Scientist: The target is a histidine kinase from Alphaproteobacteria, possibly just one domain of it, and the binder is an antibody Fv.

Target sequence: MKLLTVKELQARIAEVEGAKASAALKAQHAEDEEKRALLERLTKPSGLSDDEVMEKASIIINRAVENGQMSVQVFRFPHSLCSDNGRAINQAEAGWEATLTGIPREIYDFWKRQLQPRGYHIRYETINYPGGMPGDVGIILSWG

Starting binder: VH: EVQLVESGGGLVQPGGSLRLSCAASGFIFDNGETHWVRQAPGKGLEWVASIYALTDATYYADSVKGRFTISADTSKNTAYLQMNSLRAEDTAVYYCARLDFETLIMYWGQGTLVTVSS VL: DIQMTQSPSSLSASVGDRVTITCRASQSVGNAVAWYQQKPGKAPKLLIYSASTLQSGVPSRFSGSRSGTDFTLTISSLQPEDFATYYCQQYLSASLTFGQGTKVEIK

The predicted pose of the binder on its target:
């Protein structure tokens, strides 16, 4: 192995920095693809029956009850699934229910049909603030 | 496709500490529960701890309460098991498993070996 | 905790046999039961979830059923690759519990 010239070292540094930039772009592209796939899935009907959704809800509720809780977050979704990008939910404005689309709407409608008559309460709230701006919405079910 | 990769296993003396990691991929929002399940040599499967990612609620087997701590870092899609005051009977292959509440399918990693021996 | 009592602990069978493994939960778990196959040195492989739903890629000779708190895994015609240890597991509680396992051996 012989010592490289300064020009050869500079060429190697440029190659290393180019490879790092290429790897970063691949990682960003993969993350963007996962986000796109998630949003596409959440905009489509689930195809689940009320009995199937009830089974999933029972598992989540039971875990919270085992932990002595009177409420549990059952779902998280991007605010872009709201027709107003989550504004009404974030500001606790009346009529926020009308802004729901996709799976978030299905969950609300399931609650109204099956859980509300059984005494369960539901709320939607902004749960994070990336860069100081309203982020994702959480769906919280409560019984206490 | 959900994939789980455990790491951090190894040889440790009794009374020592070890931290296991479970790196997950194939999802952006974790609407599921991460578990650690162990299997001592020649023995069956034993649940150790669980964390529900949405709430950070944690659950522990009696055999590890007070010694083990499960946690999650959603920004890294990674769960951890901090194991303190290790005993010989903690020797096992430790599996990371994830129950997906959307599908009710349980996904498993390949396991990492923890050996507690003088 | 919810106990899962699995039987038998082992069995010997020939290729082509029907094999039945049972598991009883100590209390109601609804359909929140899974069945796993495990071979030496490998992670458990999911066969059945929700008591009777076959996991993708699992051969149709495997089936699961429920009667109250009793759960059954059936292999309709045993194949050479099916010699393994099988576990039931409940997931209604976050405190997961497994059956003791059933080792299926070649006769």
């Amino acid at each position: 192995m012989k010592l490289l010239t300064v020009k050869e070292l500079q060429a190697r540094i440029a190659e290393v920095e180019g490879a790092k930039a290429s790897a970063a772009l691949k990682a960003q592209h993969a993350e963007d693809e996962e986000k796109r796939a998630l949003l596409e899935r959440l905009t489509k009907p689930s195809g689940l029956s009320d009995d199937e959704v009830m089974e999933k809800a029972s598992i989540i509720i039971n875990r919270a009850v085992e932990n002595g809780q009177m409420s549990v977050q059952v779902f998280r979704f991007p605010h872009s699934l709201c027709s107003d990008n989550g504004r009404a939910i974030n500001q606790a404005e009346a009529g926020w229910e009308a802004t729901l689309t996709g799976i978030p709407r299905e969950i609300y409608d399931f609650w109204k049909r099956q859980l509300q008559p059984r005494g369960y309460h539901i709320r939607y709230e902004t749960i994070n603030y990336p860069g100081g701006m309203p982020g994702d919405v959480g769906i919280i079910l409560s019984w206490g | 496709e959900v994939q789980l990769v455990e790491s951090g296993g190894g040889l440790v003396q009794p009374g020592g500490s070890l931290r296991l990691s479970c790196a997950a991929s194939g999802f952006i929002f974790d609407n599921g529960e991460t578990h650690w399940v162990r299997q001592a040599p020649g023995k069956g499967l034993e649940w150790v701890a669980s964390i529900y990612a949405l709430t950070d609620a944690t659950y522990y087997a009696d055999s590890v309460k007070g010694r083990f701590t499960i946690s999650a870092d959603t920004s890294k899609n990674t769960a951890y098991l901090q194991m303190n005051s290790l005993r010989a009977e903690d020797t096992a292959v430790y599996y990371c498993a994830r129950l997906d509440f959307e599908t009710l399918i349980m996904y498993w990693g390949q396991g990492t070996l923890v050996t507690v021996s003088s | 905790d919810i106990q899962m009592t699995q039987s038998p602990s082992s069995l010997s069978a020939s290729v082509g046999d029907r094999v039945t493994i049972t598991c009883r939960a100590s209390q109601s778990v609804g359909n929140a039961v899974a069945w796993y196959q495990q071979k030496p040195g490998k992670a458990p492989k999911l066969l059945i979830y929700s008591a009777s739903t076959l996991q993708s890629g699992v051969p149709s000779r495997f089936s699961g059923s429920r009667s109250g708190t009793d759960f059954t895994l059936t292999i309709s015609s045993l194949q050479p690759e099916d010699f393994a240890t099988y576990y039931c597991q409940q997931y209604l509680s976050a405190s997961l519990t497994f059956g003791q396992g059933t080792k299926v051996e070649i006769k």

Where is the site?

Colleague: It spans helices and a neighbouring strand, from Leu38 through Arg63 to Arg76. Binder residues carry HC or LC, for heavy or light chain, numbered sequentially along each; unlabelled residues are the target's. All structures and binding effects here are computed from modelled interfaces, not measured.

Scientist: The first step combines HC F101P with LC L92I and S93A. Is that a better or a worse binder?

Colleague: A far worse one, by prediction. Originally, HC Phe101 rests against Ile59, Ile60 and Arg63, LC Leu92 lies on Ile59 and Asn62, and LC Ser93 hydrogen-bonds to Glu66. The variant has no reliable placement. Alanine cannot make that bond and proline may distort the loop, but neither is tested alone.

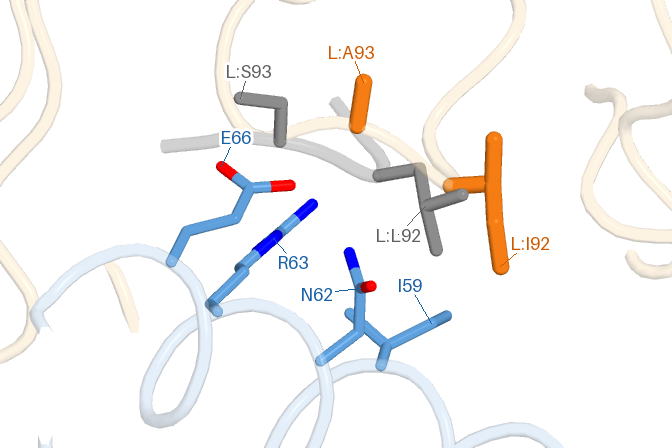
LC L92I and S93A near Ile59, Asn62, Arg63 and Glu66, with old side chains gray, new ones orange and target residues blue. Only one of the repeated predictions is pictured each time, with dashes for its possible hydrogen bonds; the description keeps to bonds found in a majority of the models.

Scientist: Does HC F101Q alone make a better binder?

Colleague: No, it is predicted to be about the same. Glutamine only grazes Ile60, and HC Glu33 and Tyr59 each lose a contact with Arg63. The aromatic ring seems dispensable, but the starting design stays.

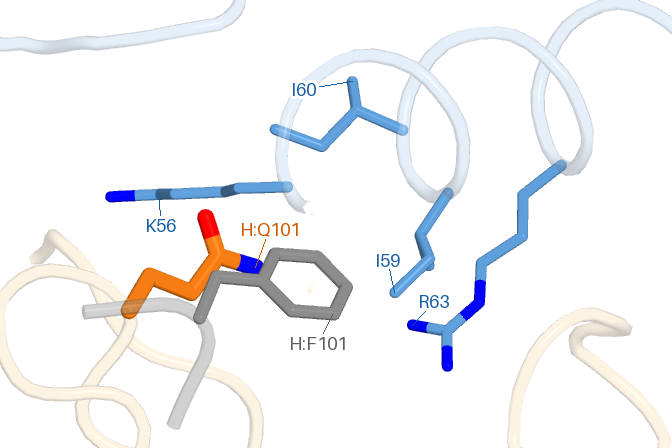
HC F101Q with Lys56, Ile59, Ile60 and Arg63.

Scientist: How do HC T55S and F101E, with LC L92V, alter recognition?

Colleague: Predicted recognition worsens sharply. HC Thr55 normally touches Gln73, but now the model cannot place the binder with any certainty. A charge beside Ile59 and Ile60 may be costly, as may shortening LC Leu92. None of these changes is kept.

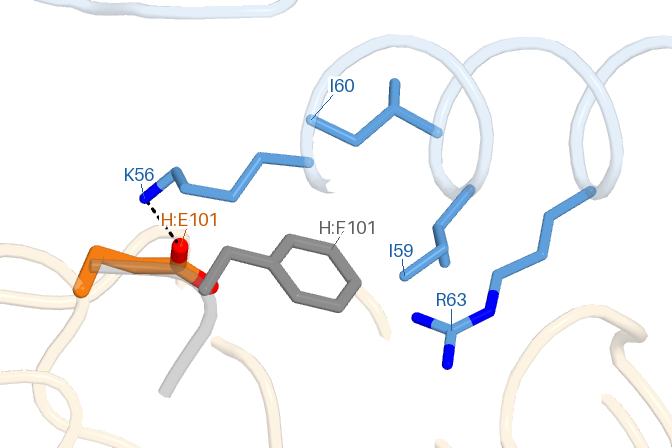
HC F101E with Lys56, Ile59, Ile60 and Arg63.

Scientist: Do HC T55Q, F101L and E102F confer improved recognition?

Colleague: Yes, in the model they do. HC Gln55 reaches further than threonine, meeting Ile60 and Val72 and hydrogen-bonding to the backbone of Gln73. HC Phe102 trades glutamate's salt bridge with Arg41 for nonpolar contact with Leu38, Leu42 and Phe75, while HC Leu101 just brushes Lys56. The binder also shifts, so credit is hard to assign. This becomes the best design so far.

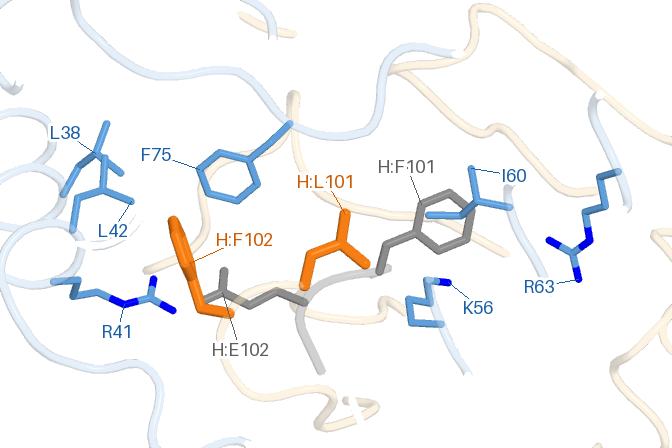
HC E102F and F101L among Leu38, Arg41, Leu42, Lys56, Ile60, Arg63 and Phe75.

Scientist: What consequence do HC E33R, L99S and T103I have for binding?

Colleague: It is expected to become much weaker, and no convincing complex emerges. HC Glu33 pairs with Lys56 in the best design so far, whereas HC Leu99 and Thr103 hardly reach the target. Arginine would put a positive charge near Lys56 and Arg63, so repulsion is a plausible cause.

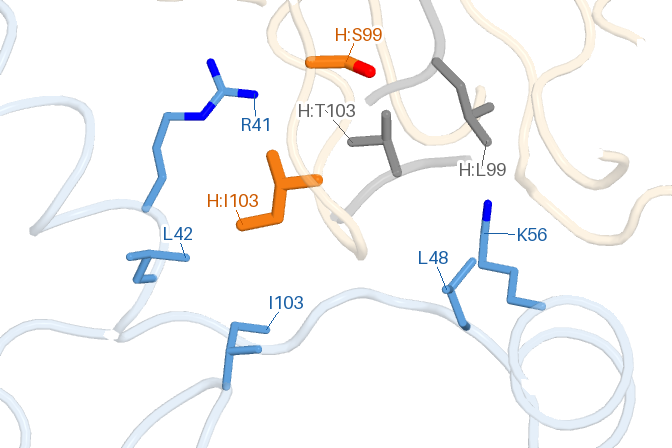
HC T103I and L99S near Arg41, Leu42, Leu48, Lys56 and Ile103.

Scientist: Does HC L99Y alone give a better or a worse binder?

Colleague: A worse one, as computed. Leucine skims Lys56, but tyrosine makes no lasting contact. HC Phe27 gains Glu34, yet HC Phe102 leaves Phe75 and LC Tyr49 loses its hydrogen bond to Glu52. The larger ring may disturb its neighbours, and leucine stays.

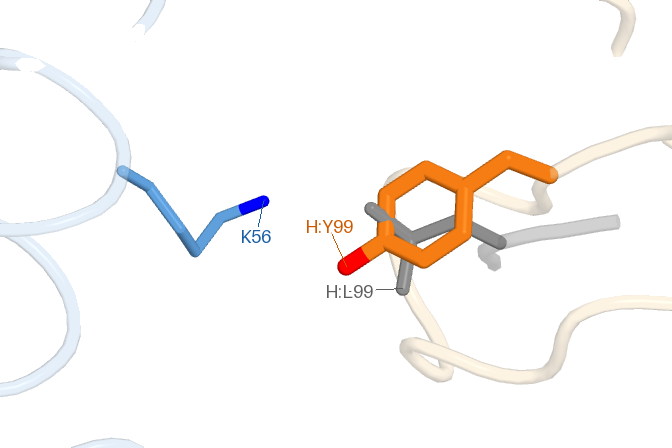
HC L99Y beside Lys56.

Scientist: Does HC L54P make it a better binder?

Colleague: Yes, the prediction says so. Leucine lies against Gln73, Phe75 and Arg76, with a backbone hydrogen bond to Gln73; proline keeps only the packing against Gln73. The binder resettles, bringing HC Ile28 onto Arg76, HC Asp30 into a hydrogen bond with Gln73 and HC Glu33 onto Arg63, though HC Phe102 leaves Leu42. Proline's rigidity may favor this arrangement, which is now the best design so far.

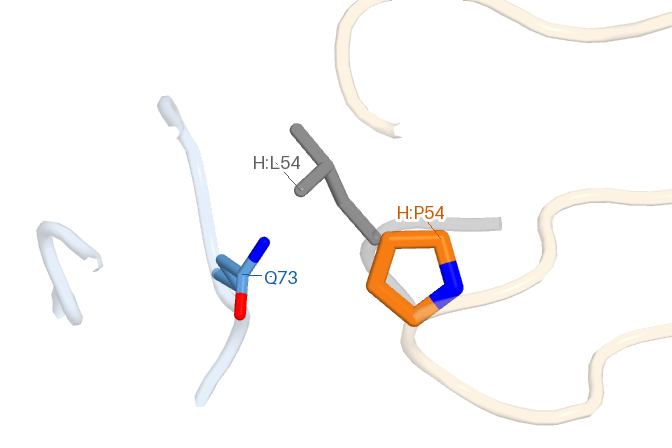
HC L54P beside Gln73, with the old binder laid onto the new pose.

Scientist: How does HC N31L alter recognition?

Colleague: Modelled recognition worsens. Both side chains touch Phe75, but only asparagine can hydrogen-bond to the backbone of Arg76. HC Ile28 and Asp30 also let go of Arg76, and the latter loses Gln73. The amide probably helps hold this loop against the strand, and it stays at this step.

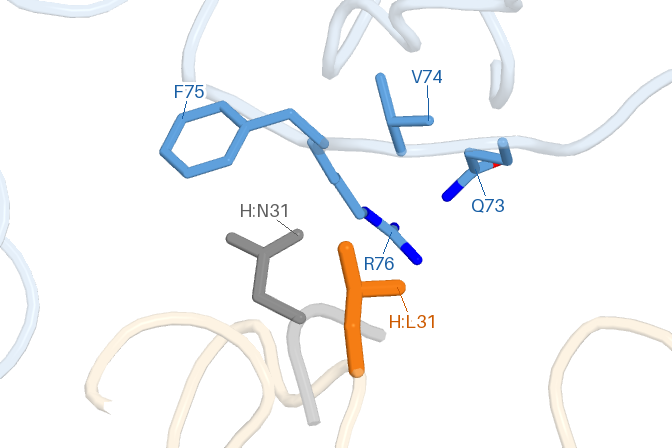
HC N31L along Gln73, Val74, Phe75 and Arg76.

Scientist: Does HC N31L together with G32D and A57L confer improved recognition?

Colleague: Yes, predicted recognition improves. HC Leu31 brings the same losses, and HC Asp32, like glycine, has no stable contact. However, HC Leu57 covers Asn67 and Gln69, where alanine scarcely reaches Asn67. The backbone of HC Thr58 now bonds to Asn67, HC Tyr52 meets Val72 and HC Phe29 meets Leu38. The longer side chain at HC 57 is a likely contributor, though an indirect effect of HC Asp32 is possible. All three changes enter the best design so far.

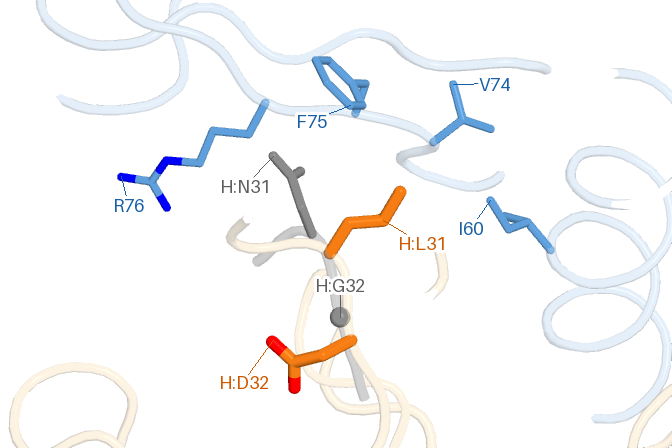
HC N31L and G32D near Ile60, Val74, Phe75 and Arg76.

Scientist: What do HC L57A and T58K, with LC A94S, do to binding?

Colleague: Computed binding becomes far weaker. HC 57 and 58 both lose hold of the target, and HC Gln55 loses its bond to Gln73. LC Ser94 gains hydrogen bonds to Arg63 and Asn67 but lacks alanine's backbone bond to Glu66. The new polar contacts apparently cannot cover those losses.

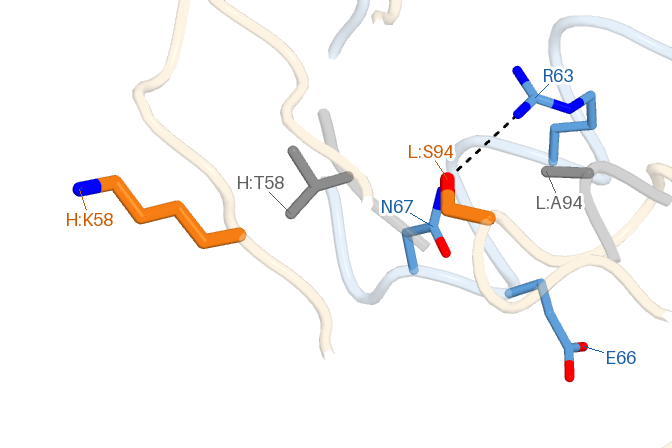
LC A94S and HC T58K near Arg63, Glu66 and Asn67.

Scientist: Is the binder better or worse with LC V29I?

Colleague: Neither; it stays comparable in the prediction. Neither residue engages the target steadily, so the extra carbon probably has nothing to add. Valine remains.

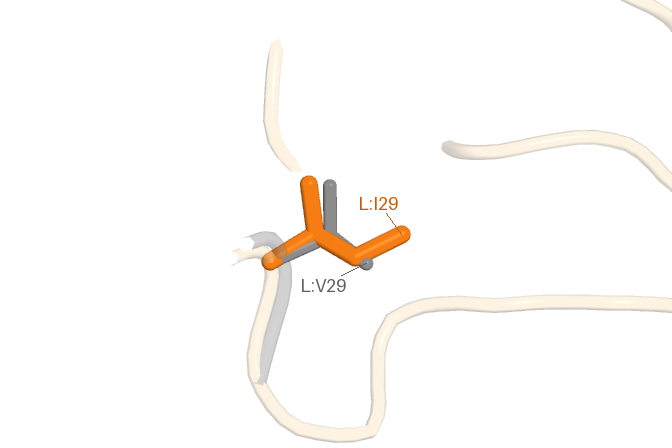
LC V29I, with no target residue close enough to draw.

Scientist: Do HC L31N, L57Q and Y59F make a better binder?

Colleague: No, a far worse one is predicted. HC Asn31 touches Phe75, as leucine does. HC Gln57 keeps Asn67 but loses Gln69, and the bond from HC Thr58 to Asn67 goes. HC Phe59 lacks the hydroxyl that tyrosine offers the backbone of Arg63, and stops packing against that residue too. The damage plausibly lies around this helix end, though the changes cannot be separated.

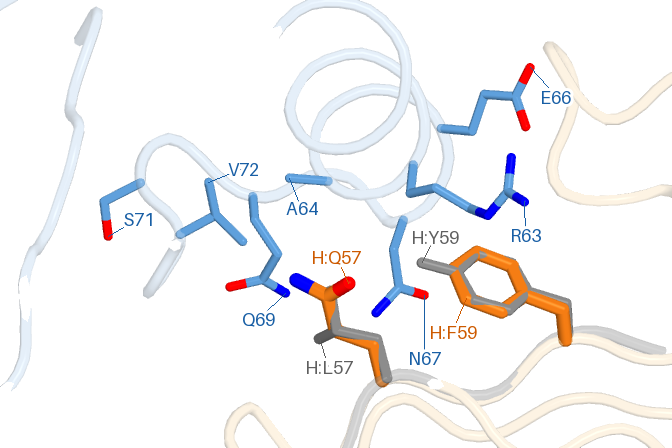
HC L57Q and Y59F near Arg63, Ala64, Glu66, Asn67, Gln69, Ser71 and Val72.

Scientist: How do HC Q55T, L57E and F102E alter recognition?

Colleague: It worsens greatly in the model. HC Gln55 bonds to the backbones of Ser71 and Gln73, whereas the shorter threonine only grazes Gln69. HC Glu57 loses Gln69, and HC Tyr52, Thr58 and Tyr59 each lose a hydrogen bond, though the last gains one to Asn67. HC Glu102 keeps phenylalanine's contacts with Lys56 and Phe75 without regaining the Arg41 salt bridge. The disrupted CDR-H2 loop seems the likelier cause.

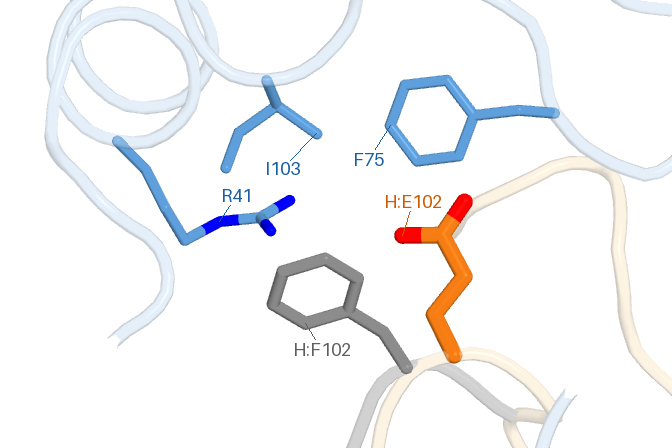
HC F102E with Arg41, Phe75 and Ile103.

Scientist: Does LC S95L confer improved recognition?

Colleague: No; predicted recognition is essentially unaffected. Serine and leucine both sit at the fringe of Glu66, where a nonpolar side chain presumably gains little. Serine stays.

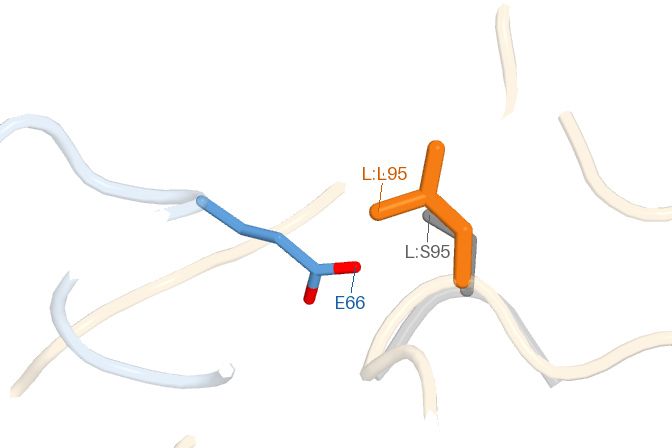
LC S95L beside Glu66.

Scientist: Which design is best overall?

Colleague: The one carrying HC N31L, G32D, L54P, T55Q, A57L, F101L and E102F, with LC unchanged. It is predicted to bind far better than the start, with a confidently modelled interface.

Its sequence: VH: EVQLVESGGGLVQPGGSLRLSCAASGFIFDLDETHWVRQAPGKGLEWVASIYAPQDLTYYADSVKGRFTISADTSKNTAYLQMNSLRAEDTAVYYCARLDLFTLIMYWGQGTLVTVSS VL: DIQMTQSPSSLSASVGDRVTITCRASQSVGNAVAWYQQKPGKAPKLLIYSASTLQSGVPSRFSGSRSGTDFTLTISSLQPEDFATYYCQQYLSASLTFGQGTKVEIK

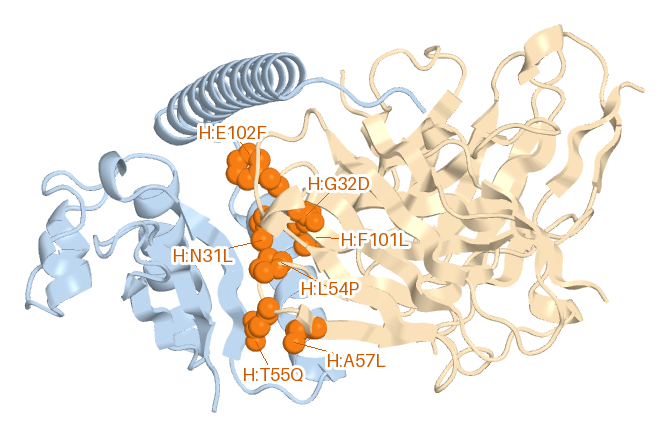
The whole final complex, with the target pale blue, the binder pale orange and side chains that differ from the start as orange spheres.

Scientist: So what does this target want from a binder?

Colleague: The predictions favor hydrogen bonds to its exposed backbone: from HC Gln55 to Ser71 and Gln73, HC Tyr52 to Gln73, and HC Tyr59 to Arg63. They favor nonpolar side chains alongside, with HC Leu57 over Asn67 and Gln69, HC Phe102 on Phe75, and HC Leu104 and LC Tyr91 and Leu92 on Ile59. Proline suits HC 54. An acidic HC 33 complements Arg63, and LC Ser93 and the backbone of LC Ala94 hold Glu66.

They disfavor tyrosine at HC 99, and leucine at HC 31 without its companion changes. Shortening HC 55, making HC 57 small or polar, removing the HC 59 hydroxyl, reversing the HC 33 charge and putting proline or glutamate at HC 101 also look risky, though that evidence comes only from combined changes.